The site posed a problem of mixed chemistry: a partner had to satisfy the polar backbone of a β-strand, cover the aromatic and sulfur-containing side chains around it, and accommodate basic residues on a neighbouring helix. It belonged to the [ribosomal protein bS18]-alanine N-acetyltransferase of Desulfovibrio, possibly represented here by a single domain.

Target sequence: MHTLEKCCFSLPWTAEQCRAAFRQPAFAAFGLMAGAELAAYISFYHTADELEILNLAVSPARRRQGLGRRVLAMALQVAEKMGIRKSLLEVRESNIPAIGLYESAGFRQMGRRRNYYRSPDEDALIYARLANV

The starting design, an 82-residue minibinder: MKVRVRRLGENIFNIDIDIELEIITKLPKGSKLLRIRIFREDGKNYAAVIYRNKKGKIRELLFFLDIPIDEDVDIDPEDIEQ

Computed backbone of the complex, before any changes:
């Protein structure tokens, strides 16, 4: 319980998530808390030109309460405030709820990466959102 | 309102706002943190991470907060938990 990787949020985050975050050059994440529970989070990195969403998760017990939209909106506001024109993500093609959320936020499919995911194997859809600049 | 800032590693910070929202952010290599501000402006809530980059220029990361805040708070580097 004392490793830096396990203390990224007030609740345990996996060692892989912490290591990935610490290796990113411009990493950020938002975590919404409900008591002792991490209810939703989004992680991303941002460069001068692009924001890339790395992960977005909502606690199963708290789905359908708009928490995913809230964390996504916070990340997109970072892009807006920084003048970043393009936001990107990859998503499992089977993840219909996430795709619906991204499309409602102005993301559109831009491509596909074959067998990008594992356990199970699955294609990733590439989604992008372009700012009006 | 209670704001706690913890250092997680070199230029990596956790900003815990009222135990409702946590922000993890990493400053560019060679940066020095100057101040973290939680504030309200034009009906919106923000956290600003103010730092000096390796070239000596003052820069700001600005995070929109989708939670209520009831006061503005400034956090100086000496108040950051190690």

All structures were computed, and whether a change raised or lowered binding was a prediction that no measurement confirmed.

In the starting model, the binder's third strand paired with the target's backbone from F27 to M33. Its first two strands lay near target C7, C8 and F22, and its sixth faced the helix running from target R70 to K81. Each variant was built on the incumbent, the best design up to that point. Swapped residues always belong to the binder, and the partners they contact to the target.

The first variant combined L27→I, L61→F and L65→I. L27 had no lasting contact, while L61 grazed target H46 and M82, and L65 grazed M74. It scored far below the incumbent and could not be placed reliably on the target. Such light contacts did not explain the loss; the swaps may have disturbed the binder's own packing.

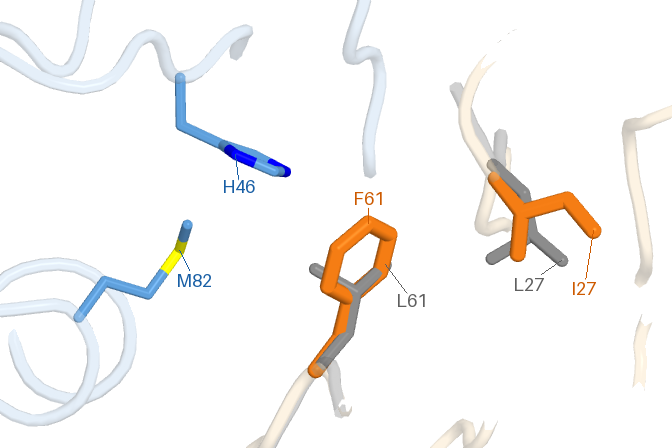
L61→F and L27→I overlaid on the earlier pose near target H46 and M82, with old side chains gray, new ones orange and target residues blue. Each close-up shows one of several predicted models, with close polar atoms joined by dashes; only those that persist from model to model count as bonds in the text.

L21→R replaced a third-strand leucine that rested against target F30 and M74. Predicted affinity decreased sharply, and no trustworthy binding mode emerged. Arginine probably put a charge where those nonpolar side chains would keep water from it, with nothing to compensate.

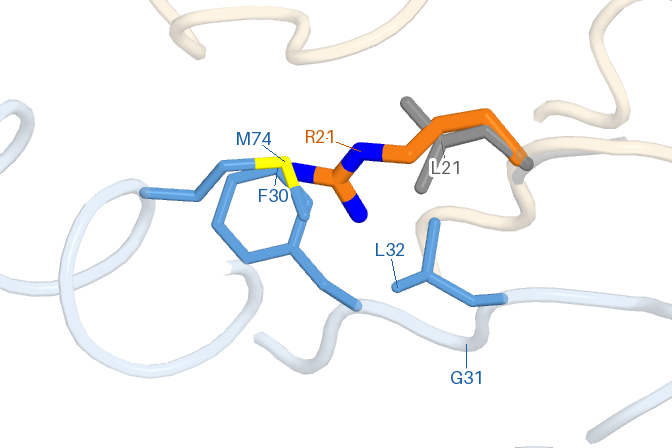
L21→R overlaid on the earlier pose, with target F30, G31, L32 and M74.

Next came I24→V, K26→L and F63→H. I24 lay against target C8, F9, W13 and F27 and paired with the backbone of A29. K26 paired with F27 and hydrogen-bonded to the backbone of F22 and Q24, while F63 covered A28, F30 and V78. The variant ranked far worse, with its placement unresolved. Valine offered less bulk, leucine no side-chain hydrogen bonds and histidine more polarity, any of which could have contributed.

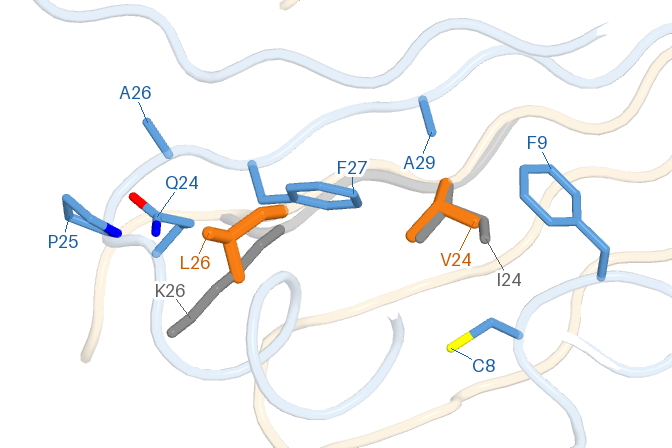
I24→V and K26→L overlaid on the earlier pose, with target C8, F9, Q24, F27 and A29.

I23→M, I24→N and K26→T changed the same stretch, this time including the isoleucine that leaned on target F30. The set was expected to hurt greatly, and the model found no dependable arrangement. Asparagine plausibly suited the nonpolar surroundings of I24 poorly, and threonine lacked lysine's reach, but neither was tested alone.

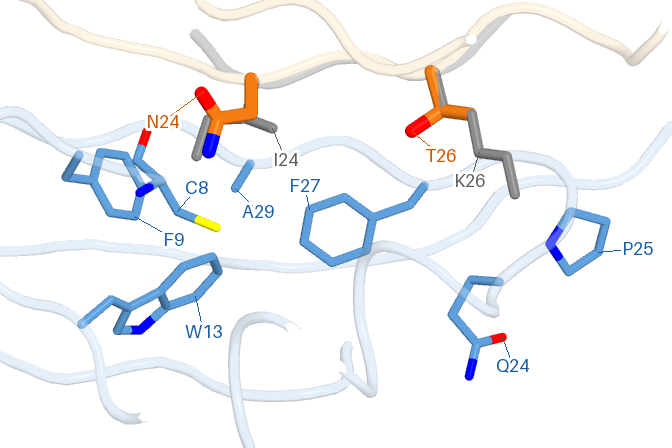
I24→N and K26→T overlaid on the earlier pose, with target F9, W13, Q24, F27 and A29.

Another variant brought together I19→G, E22→I and F64→Q. I19, in a loop, brushed target M33. E22 lay against F9, S10 and M33, hydrogen-bonded to S10 and paired with the backbone of G31; F64 rested on M74 and Q77. The modelled interaction got much stronger, and all three swaps were carried forward.

I22 gave up the bonds to target S10 but kept the strand pairing and the packing on F9 and M33. G19 and Q64 made only glancing contacts, and binder I24 added packing on target A29. Isoleucine favors strands and may have suited this nonpolar setting better than a carboxylate, although the gain could not be assigned to one swap.

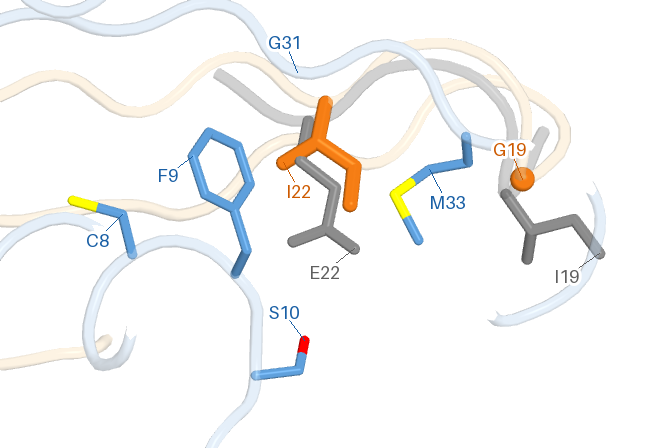
E22→I and I19→G, with target C8, F9, S10, G31 and M33.

K26→P altered the lysine that paired with target F27, bonded to the backbone of F22 and Q24, and now also lay against F22. This variant scored far below the new incumbent. P26 touched F22 and F27 but made none of those hydrogen bonds, and binder I24 lost its packing on C8 and A29. Proline has neither a backbone NH nor a side-chain amine, so it probably loosened this end of the paired strand.

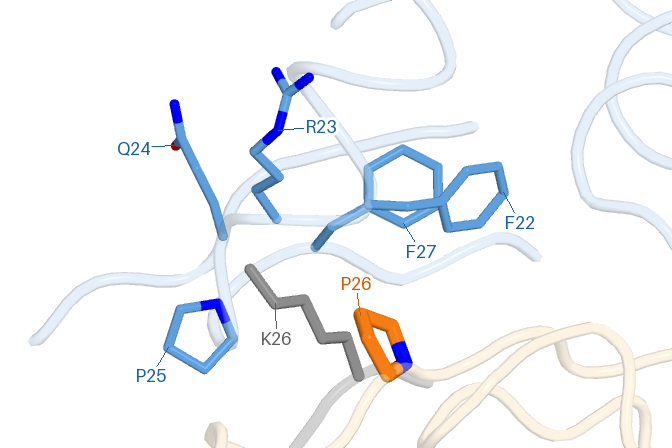
K26→P, with target F22, R23, Q24, P25 and F27.

G19→A, L21→V and I23→T involved the glycine skimming target M33 and G35 and the two residues covering F30, of which L21 also reached M74. Predicted affinity decreased steeply, and the binder's position became uncertain. Shorter side chains at 21 and 23 may have left F30 poorly covered, though alanine could also have strained the loop.

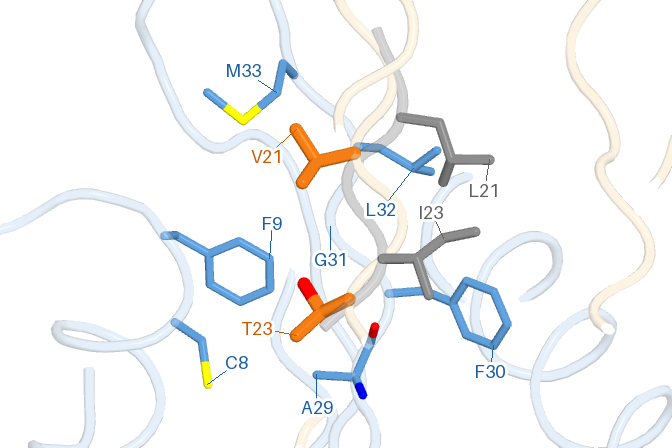
L21→V and I23→T overlaid on the earlier pose, with target A29, F30, G31 and M33.

L8→M changed a first-strand leucine in light contact with target C7, C8 and C18. It ranked about level with the incumbent and was not kept. M8 settled against C7, suggesting that this spot accepted either flexible nonpolar side chain.

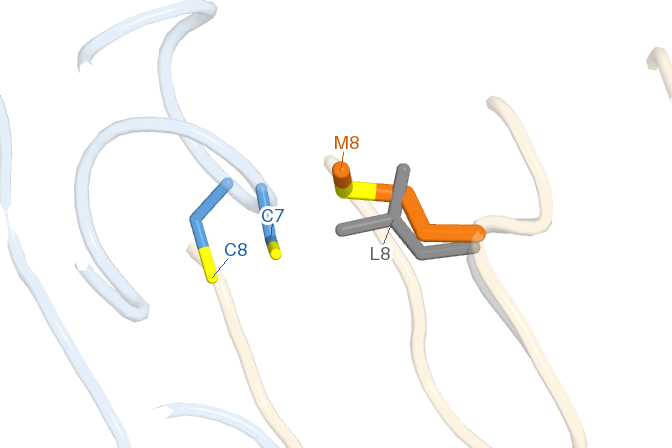
L8→M, with target C7 and C8.

L21→R returned alongside I22→P and K26→A. The original residues covered target F30 and M74, paired with G31 while touching F9 and M33, and bonded to F22, Q24 and F27, respectively. The variant ranked far worse and yielded no credible complex. Arginine at 21 had already done as much alone, so little could be learned about the others, although proline would be expected to interrupt strand pairing.

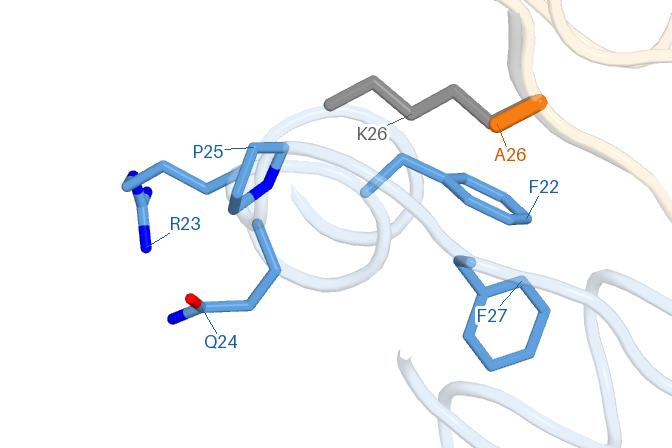
K26→A overlaid on the earlier pose, with target F22, Q24, P25 and F27.

In the variant carrying N14→S, L21→G and I24→F, N14 had bonded to the backbone of target C8, L21 had covered F30 and M74, and I24 had sat among C8, F9, F22, F27 and A29. The modelled interaction got much weaker, with no reliable placement. Glycine removed the side chain over F30, and phenylalanine may have overfilled the space at 24.

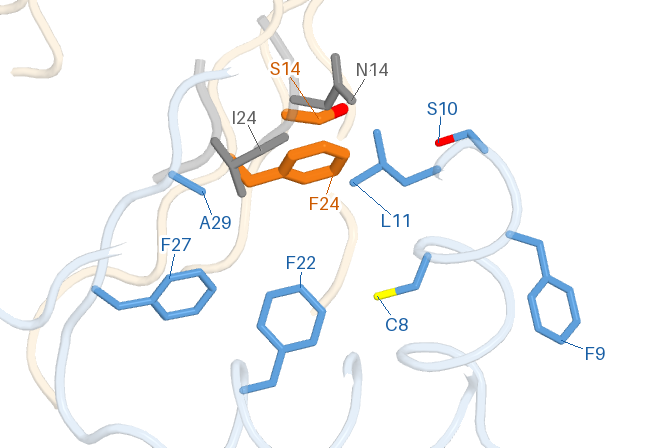
I24→F and N14→S, with target C8, F9, F22, F27 and A29.

I12→W, Y46→W and Q64→L replaced an isoleucine lying on target F22, a tyrosine grazing K81 and a glutamine grazing M74, Q77 and K81. Together they were expected to hurt badly. W12 lay on F27 instead of F22, W46 met K81 and L64 met Q77, while binder K26 lost its bond to Q24 and I24 its contact with C8. The bulky ring at 12 may have disturbed those neighbours, but that effect was not isolated.

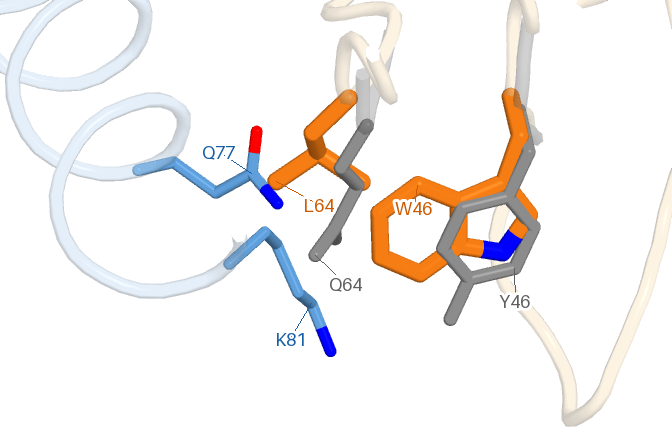
Q64→L and Y46→W, with target Q77 and K81.

E20→A, I24→L and K32→E followed. E20 paired with target M33 through its backbone, I24 occupied the nonpolar cluster around F27, and K32 had no persistent contact. Predicted affinity increased, and this variant became the incumbent with all three swaps.

A20 and L24 preserved the backbone pairing, and E32 stayed off the interface. L24 now lay against target W13, A21 and F27, while binder N14 gained packing on L11 and a hydrogen bond to W13. Leucine branches farther from the backbone than isoleucine and may have let the target's W13 loop fit differently, though the accompanying swaps could share the credit.

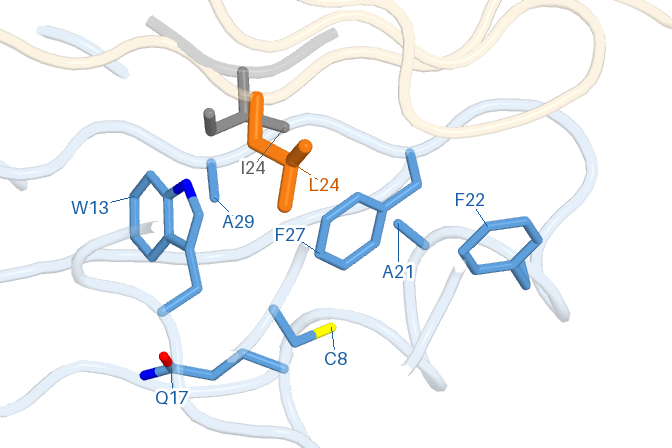
I24→L, with target C8, W13, A21, F22, F27 and A29.

L8→Y, A20→V and I23→M changed residues that respectively lay on target C7 and L11, paired with M33, and leaned on F30. The variant scored far below the incumbent, and its docking was uncertain. Tyrosine may have been too large at 8, or methionine less suited to the strand than isoleucine; the cause remained open.

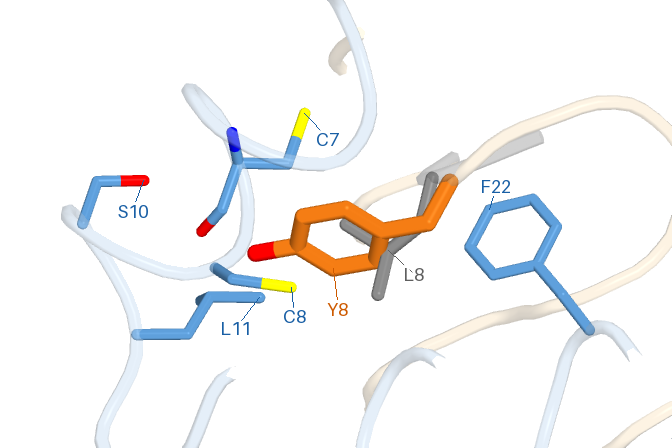
L8→Y overlaid on the earlier pose, with target C7, C8, S10 and L11.

L21→E, I22→V and I23→T rewrote the middle of the third strand, where L21 and I23 covered target F30 and I22 by now touched P12, W13 and M33. It ranked far worse, without a dependable binding mode. Glutamate probably faced the same cost of burying a charge as arginine had, while the other swaps trimmed nonpolar surface.

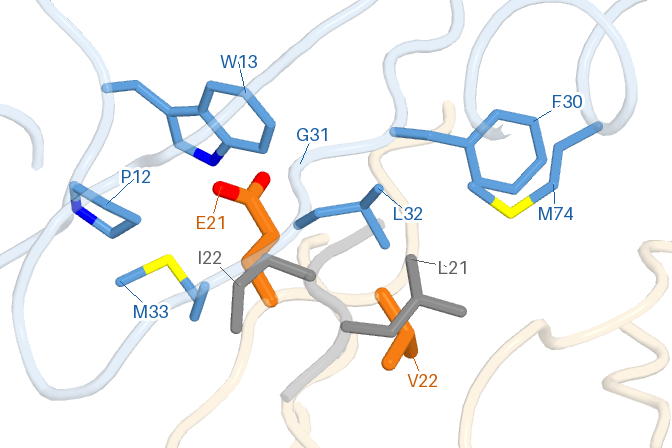
I22→V and L21→E overlaid on the earlier pose, with target P12, W13, F30, M33 and M74.

With I12→K, G19→D and Q64→Y, the outgoing residues had rested on target F22, brushed M33 and G35, and lain against Q77, respectively. Predicted affinity decreased greatly. K12 still touched F22, D19 remained peripheral, and Y64 reached both M74 and Q77. Binder Y46 and D66 gained contacts with target K81 and R70, while K26 lost a bond to A21. The contacts did not explain so large a drop, though a charge beside F22 or the loss of glycine's flexibility might have mattered.

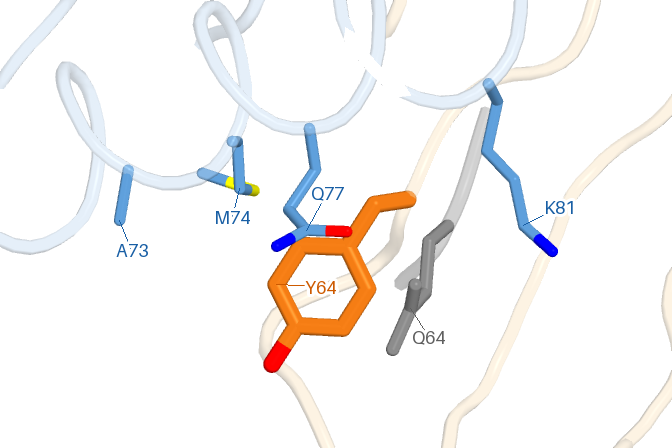
Q64→Y, with target A73, M74, Q77 and K81.

I12→L, made alone, reshaped the second-strand side chain resting on target F22. The modelled interaction got stronger, and the swap was carried forward. L12 kept F22 and also reached A21. Since the two residues are isomers, the gain probably came from shape, with leucine's branched tip fitting this nonpolar helix surface more closely.

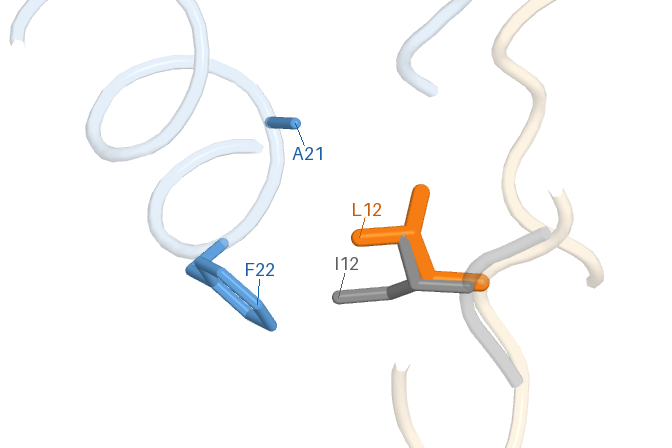
I12→L, with target A21 and F22.

R6→L exchanged an arginine that lay along target K6 and hydrogen-bonded to S10. Predicted affinity was essentially unchanged, so the incumbent stayed. L6 lost the hydrogen bond but touched K6 and L11, suggesting that nonpolar contact could stand in for the polar one at this edge.

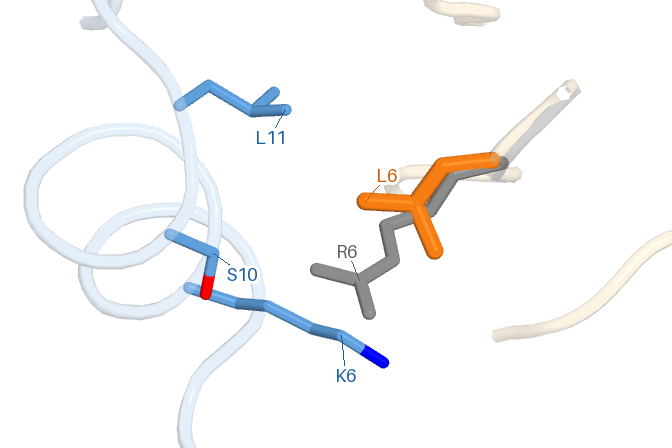
R6→L, with target K6, S10 and L11.

R6→N, G9→L and N14→W changed that same arginine, a glycine grazing target T3, and the asparagine that touched L11 and bonded to W13. The variant scored below the incumbent. None of the new residues held a lasting contact, and binder R7 and L8 lost their hold on target K6. The first two strands appeared to have partly disengaged, though no single swap could be blamed.

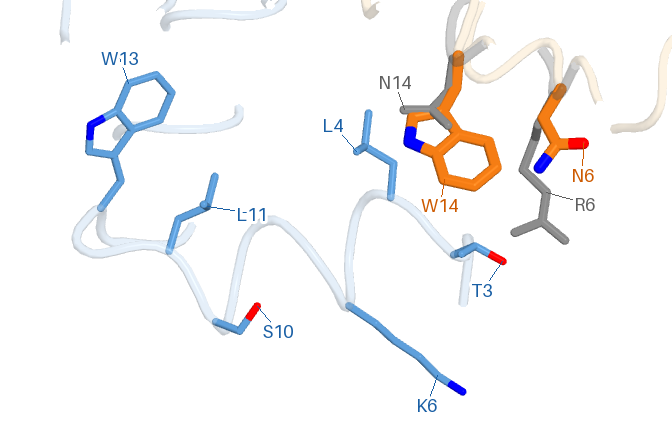
N14→W and R6→N, with target T3, K6, S10, L11 and W13.

L8→M, L24→N and L62→E replaced leucines that lay on target K6, C7 and L11, on W13, A21 and F27, and on K81, respectively. The combination was expected to hurt severely. The binder shifted: M8 only brushed W13, N24 kept its backbone pairing with A29 but no packing, and E62 grazed V78 and K81 without forming a salt bridge. Methionine at 8 had been tolerated in an earlier design, so the polar replacements at 24 and 62 were the likelier causes.

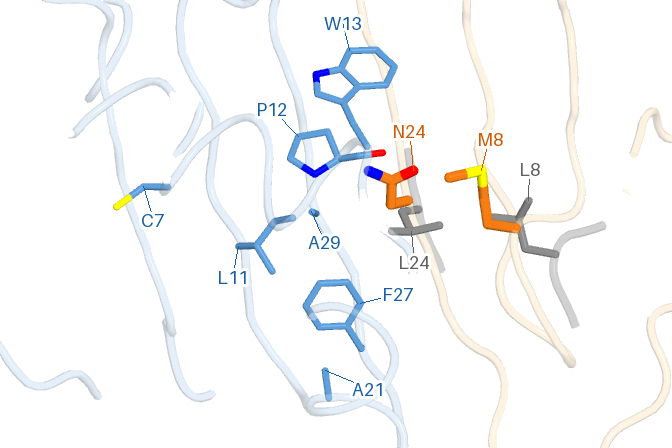
L24→N and L8→M, with target C7, L11, W13, A21, F27 and A29.

The best design overall carried I12→L, I19→G, E20→A, E22→I, I24→L, K32→E and F64→Q. It ranked far better than the start, and its interface was predicted with confidence.

Final sequence: MKVRVRRLGENLFNIDIDGALIILTKLPKGSELLRIRIFREDGKNYAAVIYRNKKGKIRELLFQLDIPIDEDVDIDPEDIEQ

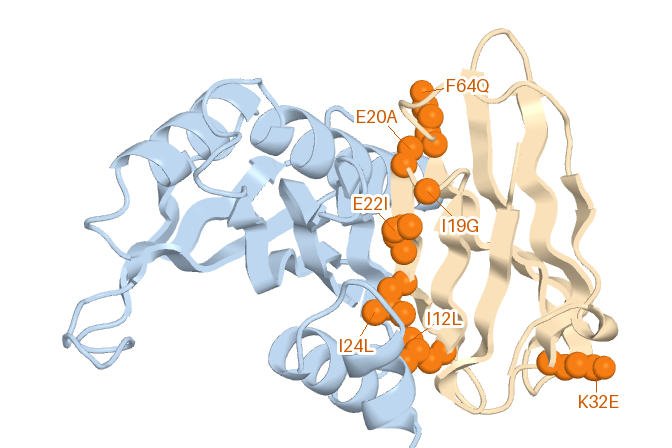
The final complex, with the target pale blue, the binder pale orange and side chains differing from the start as orange spheres.

The predictions favored a binder strand whose positions 20, 22, 24 and 26 paired with the backbone of target M33, G31, A29 and F27. Along it, they favored medium-sized aliphatic side chains: L21 and I23 over target F30, I22 against W13 and M33, and L24 among W13, A21 and F27. Lysine at 26 added hydrogen bonds to the backbone of target A21, F22 and Q24. Beside the strand, leucine at 12 was preferred to isoleucine against target A21 and F22, and N14 bonded to W13. Binder L62, F63 and D66 met target K81, V78 and R70, although none was varied alone. Positions 6 and 8 allowed some latitude, accepting leucine and methionine respectively.

The clearest things to avoid, each tested singly, were arginine at 21 and proline at 26. Combined swaps also argued, less directly, against shrinking 21 or 23, putting a polar or aromatic residue at 24, and placing a charge or a large ring at 12. Extra contacts with the target's R70 to K81 helix did not guarantee a gain, so the predictions favored securing the paired strand and its nonpolar packing first.